The target is a thioredoxin family protein from Pseudomonas, possibly a single domain of it. Its binding site ran from the Cys-Pro-Pro-Cys motif and nearby loops along a helical stretch of mixed polar and hydrophobic residues. All structures and binding outcomes described here were computed, and none was measured.

Target sequence: MSMISLHNPFTLKSLLERYEHHRPSLLLIRSESCPPCVELHPQLETLAGQWPRVDFYEFNVDTCADPQQDFELTQLFQWWGVKYLPSQIFLATGLTPDIISTRRLDVIERKLHALSRPAADLTPPGIQPR

The starting minibinder, 66 residues long: QKFSKKSKKIFIKFYKIIKKLTKFSKKTARKIIKKLLKKYGDPNLASSVLLYIPLAFVRAGKYYLQ

Predicted structure:
Amino acid sequence: MSMISLHNPFTLKSLLERYEHHRPSLLLIRSESCPPCVELHPQLETLAGQWPRVDFYEFNVDTCADPQQDFELTQLFQWWGVKYLPSQIFLATGLTPDIISTRRLDVIERKLHALSRPAADLTPPGIQPR
Amino acid sequence: QKFSKKSKKIFIKFYKIIKKLTKFSKKTARKIIKKLLKKYGDPNLASSVLLYIPLAFVRAGKYYLQ
Repeated sequence: MSMISLHNPFTLKSLLERYEHHRPSLLLIRSESCPPCVELHPQLETLAGQWPRVDFYEFNVDTCADPQQDFELTQLFQWWGVKYLPSQIFLATGLTPDIISTRRLDVIERKLHALSRPAADLTPPGIQPR
Repeated sequence: QKFSKKSKKIFIKFYKIIKKLTKFSKKTARKIIKKLLKKYGDPNLASSVLLYIPLAFVRAGKYYLQ
């Protein structure tokens, strides 16, 4: 499975605002001028192949270079709280979009596991080193 | 919010200005743009223009990590 590229802010808006998602989804917000984005992108392409029940999307902010599209994109980022790159948005039916900004693949995988299974199986965390 | 044709032309002007201000800090660019926007007295235009600043800086390679 490869990531689905979104290039249009209106298509991005449609994805973020929909209540029903056919499958759980991860959306990567990235730019070519963002070094951690460039490092993370191939790792997420590989990860997408390991999670066939999750739809992986990407949105490259470099592709919208006209004022109307950029106006829409800035409104979306402000509304959903996208402040840094790379950002990851986790989507599932009936859930409020969950936005994080990390370069750590293990954090992303942990979120994917939580997104793909019932919360009732959650065990309180044990004692951790400080 | 609805833009008139005149307001859209002014937004496009600021859009071009902001792209040139990416050589300064984001805070400096914001201050310059706020001062220029006072001449128009349109809060909806001002809000829209100011929201573009972070995006322009990311595209200029001025992204910073947390």

The binder began with its first helix near target Pro67, Asp70 and Phe71. Its third helix reached from target Gln78 to Val61, and its tail lay by target Cys34 and Leu85. Each round applied swaps to the best design so far and was judged against it.

In round 1, Phe3Leu and Ser48Glu kept predicted binding steady. Leu3, in the binder's opening loop, preserved the contact with target Phe71 and added Gln75. Glu48, in the third helix, lay against the same target residues, where serine had only grazed Phe71. The extra contact brought no clear benefit, and neither swap was kept.

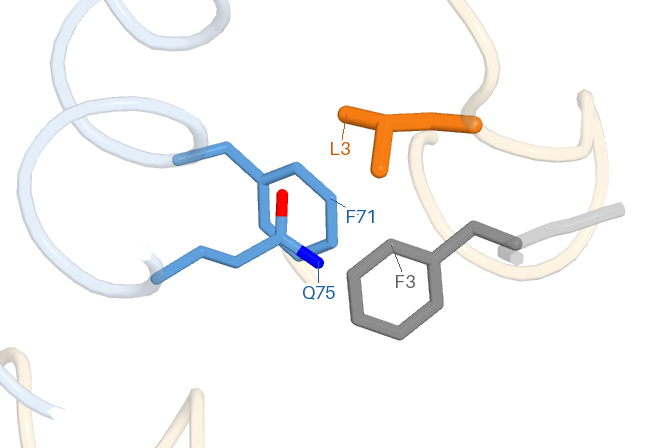
Phe3Leu by target Phe71 and Gln75, with the old binder overlaid on the new pose, the old side chain gray, the new one orange and target residues blue. Throughout, dashed lines are the polar contacts of just the one model drawn; only those that persist from model to model count as bonds in the text.

Round 2 introduced Leu51Phe and Leu55Arg, and the binder was predicted to bind far less readily. Both sit in the third helix, where Leu51 had touched target Gln78 and Leu55 had nestled against target Val61, Asp70 and Leu73. The variant could not be placed reliably. A long, charged arginine plausibly suited that largely greasy patch poorly.

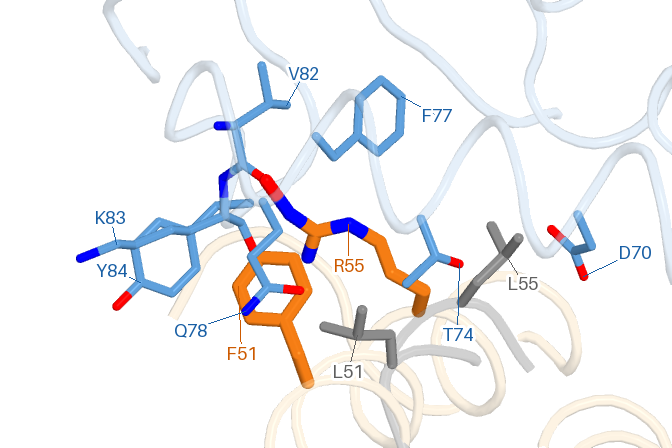
Leu55Arg and Leu51Phe with target Asp70, Thr74, Phe77, Gln78 and Val82 to Tyr84.

In round 3 the binder was altered by Leu51Phe and Leu65Ser, and its modelled grip stayed about as it was. The ring at 51 reached beyond target Gln78 to Phe77 and Val82, while Ser65 gave up the tail's contact with target Pro36. Binder Ser47 and Ser48 gained hydrogen bonds to target Gln78 and Gln75, respectively. Neither swap was kept, but tolerance of Phe51 pointed to Arg55 as the likelier problem in round 2.

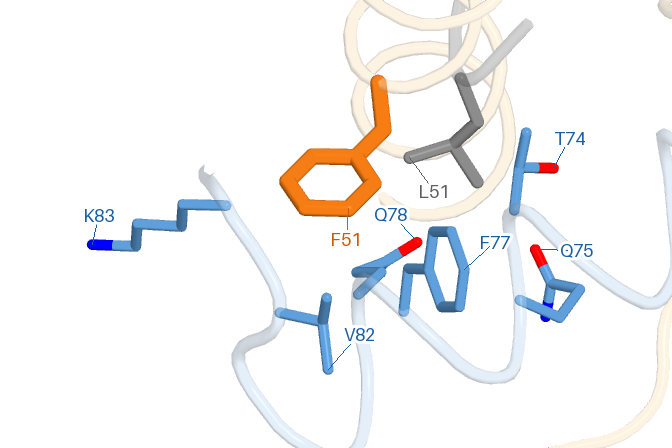
Leu51Phe among target Thr74, Gln75, Phe77, Gln78, Val82 and Lys83.

In round 4's Leu55Val and Tyr63Trp variant, the computed association was far weaker than in the best design so far. Tyr63, in the tail, had rested on target Cys34 and Leu85 and hydrogen-bonded to the Leu85 backbone. No dependable pose emerged. Valine has less reach than leucine, and tryptophan is bulkier than tyrosine and lacks its hydroxyl, so either could have spoiled the fit.

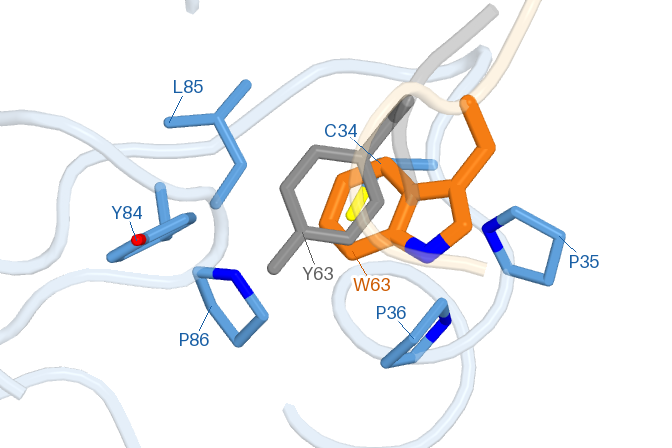
Tyr63Trp between target Cys34 to Pro36 and Tyr84 to Pro86.

Predicted binding after round 5's Phe11Leu and Ser48Gly was on par with the best design so far. Leu11, in the first helix, still met target Phe71, suggesting that an aromatic ring was not essential there. Gly48 merely brushed the target. Binder Phe3 picked up target Gln68, while binder Tyr15 lost its hydrogen bond to target Asp70. The swaps were set aside.

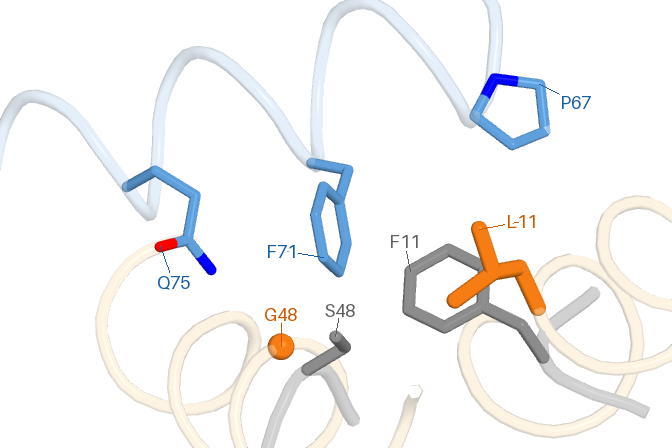
Phe11Leu and Ser48Gly near target Pro67, Phe71 and Gln75.

Ile12Glu and Tyr64Trp, in round 6, seemed to leave predicted affinity intact. Glu12, in the first helix, touched target Pro67 as isoleucine had. In the tail, Tyr64 had made no lasting contact, whereas Trp64 covered target Cys34, Pro35 and Pro36. Aromatic rings often stack well on prolines, yet the pair brought no net gain and was dropped.

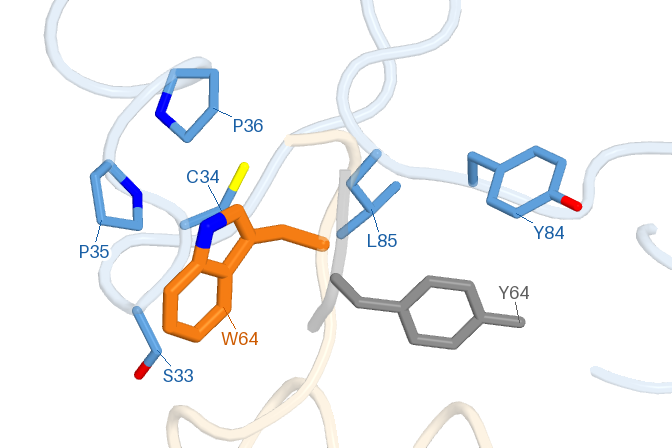
Tyr64Trp beside target Ser33 to Pro36, Tyr84 and Leu85.

In round 7, Tyr52Gln and Arg59Met lowered predicted binding. In the third helix, Tyr52 had leaned on target Asp70 and Thr74. Arg59 had formed a salt bridge with target Asp70 and hydrogen bonds to the backbone of target Val61 and Cys64. The new pose was uncertain, but methionine can supply neither that charge nor those hydrogen bonds, and glutamine offers less surface than tyrosine.

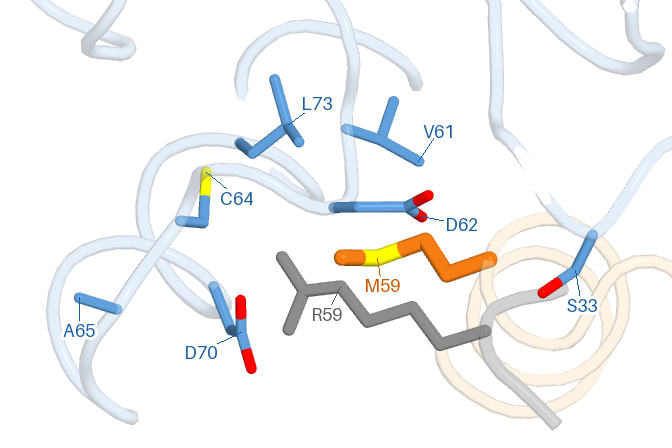
Arg59Met with target Ser33, Val61, Asp62, Cys64, Ala65, Asp70 and Leu73.

Round 8 brought Ser48Trp and Leu55Phe, and the binder was expected to bind less readily. Both put large rings on the third helix, replacing a serine at the edge of target Phe71 and the leucine against target Val61 and Leu73. Crowding was a possible cause, though the variant had no trustworthy placement to show it.

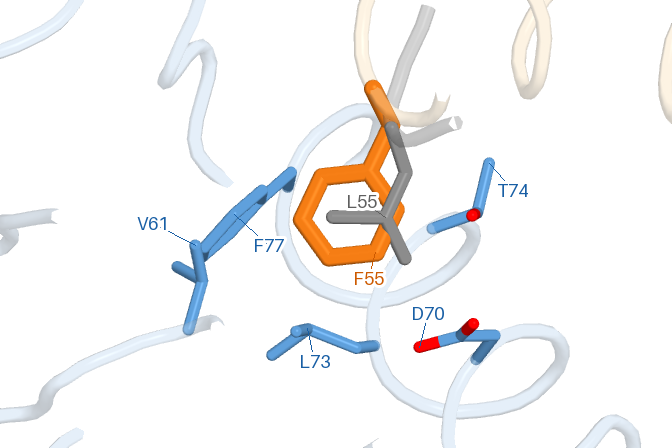
Leu55Phe facing target Val61, Asp70, Leu73, Thr74 and Phe77.

Round 9 altered the binder by Tyr15Lys and Leu51Asn, loosening its predicted grip. Tyr15, in the first helix, had lain along target Asp66, Pro67 and Asp70, hydrogen-bonding to Asp70 and the Ala65 backbone. Asn51 put a small polar group where leucine had met target Gln78. With the pose unresolved, lost packing at either position remained a reasonable guess.

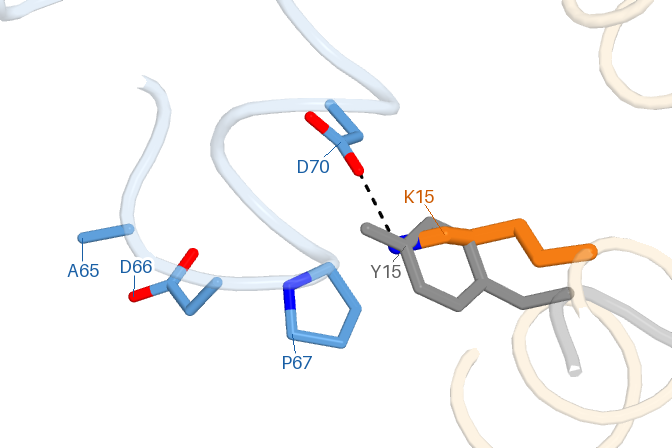
Tyr15Lys near target Ala65, Asp66, Pro67 and Asp70.

With Tyr15Lys and Leu51Pro in round 10, the modelled association was weaker than in the best design so far. Lys15 formed a salt bridge with target Asp70 but lost tyrosine's packing and its bond to the target Ala65 backbone. Pro51 touched target Thr74 and Gln78, though proline tends to strain a helix. The salt bridge apparently could not offset one or both of these costs.

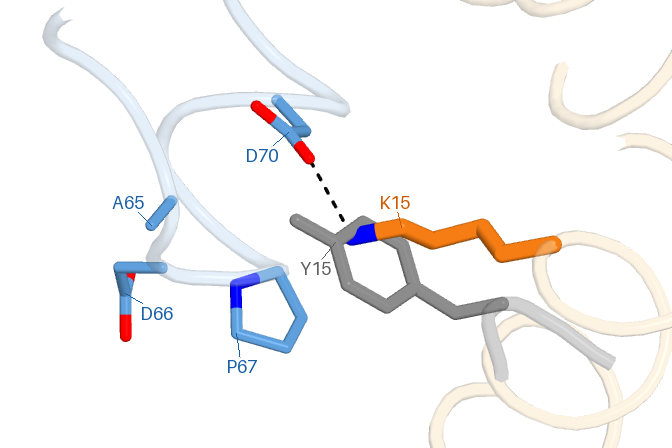
Tyr15Lys alongside target Ala65 to Pro67 and Asp70.

Computed binding after round 11's Tyr15Leu and Tyr63Phe was worse than that of the best design so far. Both swaps removed a hydroxyl from a residue that had hydrogen-bonded to the target backbone, Tyr15 at Ala65 and Tyr63 at Leu85. The variant's position was unclear, but the result suggested that hydrophobic bulk alone was insufficient in at least one place.

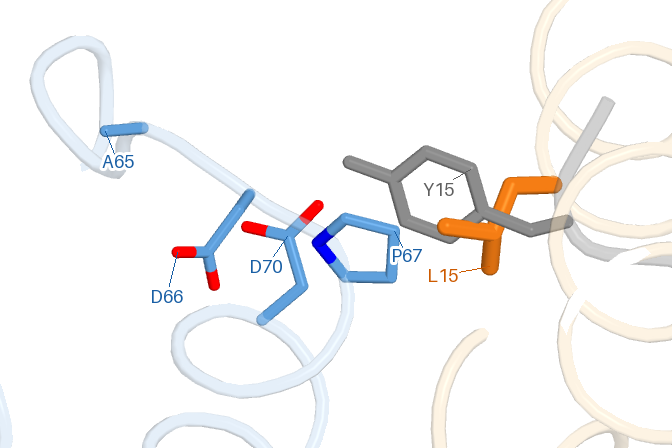
Tyr15Leu next to target Ala65, Asp66, Pro67 and Asp70.

Val58Ser and Arg59Lys, in round 12, seemed to diminish predicted affinity. Val58, in the third helix, had touched target Leu85 and bonded through its own backbone to target Ser33. Serine offers less hydrophobic surface, while lysine keeps arginine's charge but lacks its broad array of hydrogen-bond donors. No firm pose was available to separate these explanations.

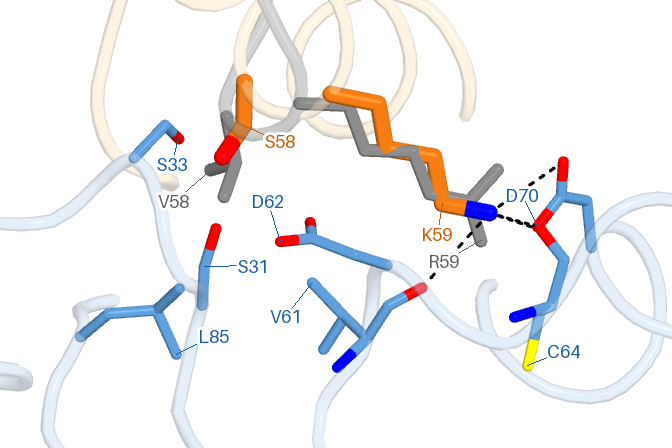
Arg59Lys and Val58Ser with target Ser31, Ser33, Val61, Asp62, Cys64, Asp70 and Leu85.

In round 13, Leu55Phe and Leu65Asn lowered predicted binding, and the binder's placement was again doubtful. Leu65 had touched target Pro36, but losing that contact had been tolerated in round 3. Suspicion therefore fell more on Phe55, whose rigid ring may have fitted poorly against target Val61 and Leu73.

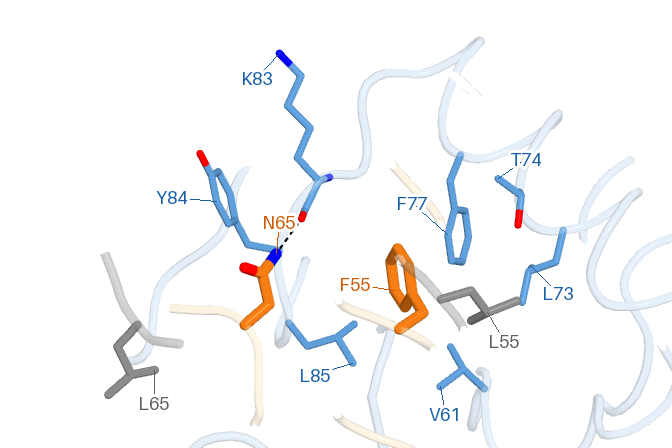
Leu55Phe and Leu65Asn with target Val61, Leu73, Thr74, Phe77 and Lys83 to Leu85.

Given Leu51Ile and Tyr64Trp in round 14, the binder was predicted to bind about as before. Ile51 kept target Gln78 and added Thr74. Trp64 this time lay against target Phe77, Lys83, Tyr84 and Leu85, a different spot from round 6, which hinted that it had no single preferred seat. Neither swap was carried forward.

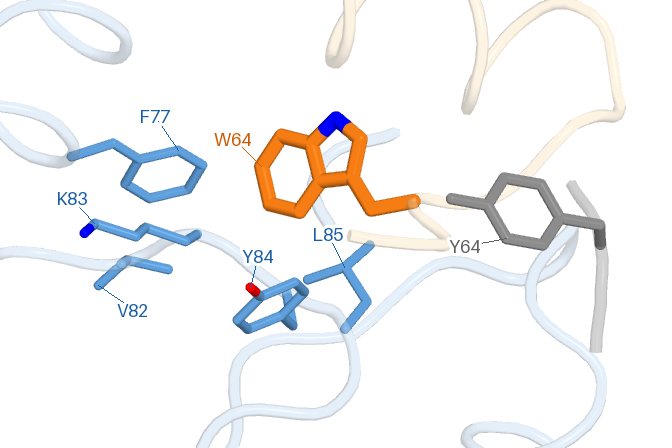
Tyr64Trp by target Phe77 and Val82 to Leu85, with the old binder overlaid on the new pose.

In round 15 the binder was altered by Leu55Ala and Val58Asn, and its modelled grip loosened sharply. Alanine removed most of the side chain that had met target Val61 and Leu73, and asparagine set a polar amide where valine had met target Leu85. No credible pose resulted, but the third helix had probably lost useful hydrophobic contact.

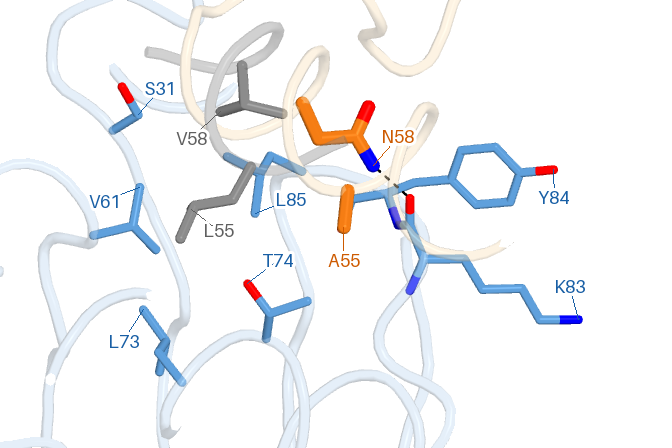
Val58Asn and Leu55Ala with target Ser31, Val61, Leu73, Thr74 and Lys83 to Leu85.

In round 16's Leu36Lys and Ser48Leu variant, the predicted association was far stronger than in the best design so far. Position 36, in the second helix, made no stable target contact before or after. Leu48, however, spread across target Phe71, Thr74, Gln75 and Gln78, where serine had hardly reached. Binder Phe11 and Leu51 gained target Thr74, and Leu51 also gained Phe77, while binder Tyr52 lost Thr74 and Leu55 lost Leu73.

Leucine probably covered this surface better than glutamate or glycine had, with less bulk than tryptophan, although Lys36 may have helped indirectly. Both swaps were carried forward.

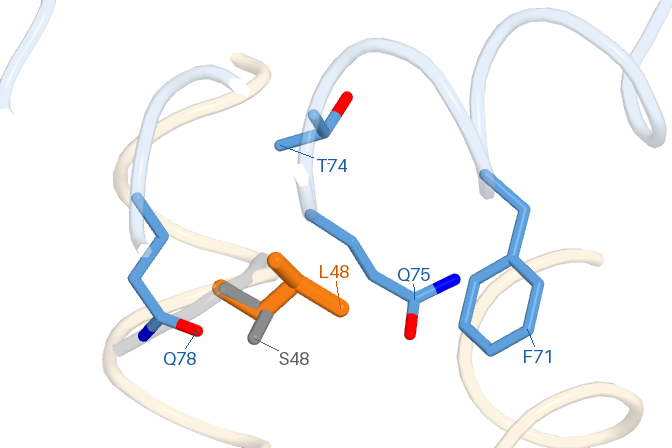
Ser48Leu against target Phe71, Thr74, Gln75 and Gln78, with the old binder overlaid on the new pose.

Predicted binding after round 17's Tyr15Arg and Pro54Asp was better than that of the best design so far. Arg15 kept the hydrogen bond to the target Ala65 backbone and the contact with Pro67, gave up Asp66, and formed a salt bridge with Asp70. It thus combined charge pairing with the backbone bond that lysine had missed in round 10. Binder Tyr52 also gained a hydrogen bond to target Asp70. Position 54 stayed clear of the target, but removing its proline may have steadied the third helix, so the credit could not be divided. Both swaps were kept.

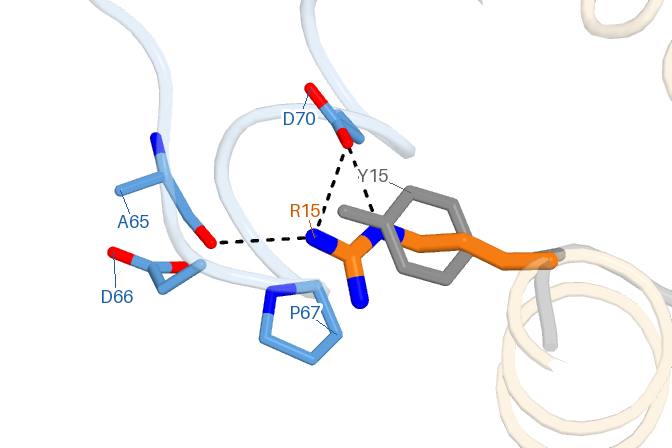
Tyr15Arg with target Ala65, Asp66, Pro67 and Asp70.

Phe3Lys and Gln66Leu, in round 18, seemed to leave computed affinity unchanged. Lys3 lost phenylalanine's contacts with target Phe71 and Gln75, while Leu66 settled on target Tyr84, which glutamine by then only skimmed. The changes at the binder's ends may have cancelled, or both may have mattered little. Neither was kept.

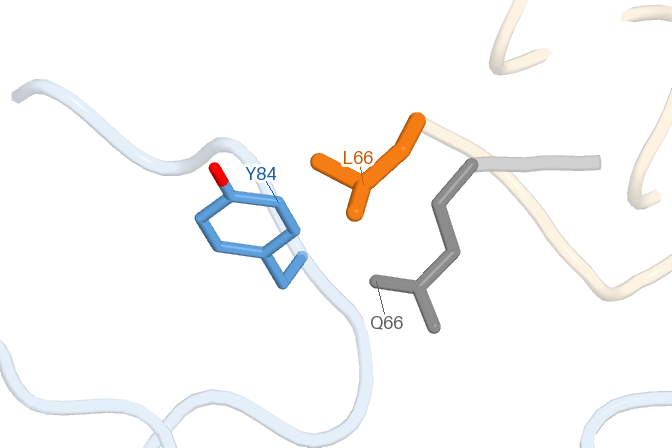
Gln66Leu beside target Tyr84.

The best design overall came from round 17 and carried Tyr15Arg, Leu36Lys, Ser48Leu and Pro54Asp. It was predicted to bind far better than the start, with a confidently modelled interface.

Its sequence: QKFSKKSKKIFIKFRKIIKKLTKFSKKTARKIIKKKLKKYGDPNLASLVLLYIDLAFVRAGKYYLQ

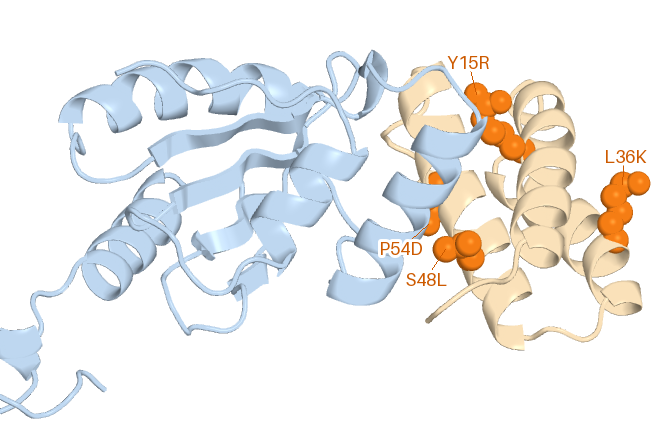
The whole final complex, with the target pale blue, the binder pale orange and side chains that differ from the start as orange spheres.

The predictions favored a binder that combined hydrophobic cover with polar bonds around target Asp70. Medium or large nonpolar side chains at binder positions 11 and 51, together with leucine at 48, covered the target from Phe71 to Gln78. Arginines at 15 and 59 paired with target Asp70 while bonding to the target backbone, and binder Tyr52 added a hydrogen bond to the same aspartate. Binder Leu55 against target Val61, and binder Val58 and Tyr63 against target Leu85, completed the main interface.

Because swaps came in pairs, the warnings are inferences. The predictions argued most consistently against replacing binder Leu55, whether with something smaller, bulkier or charged. They also disfavored variants with lysine or leucine at 15, asparagine or proline at 51, polar residues at 58, or a replacement for Tyr52, Arg59 or Tyr63. Binder positions 3, 12 and 64 to 66 appeared more forgiving, and added contact there brought no clear predicted gain.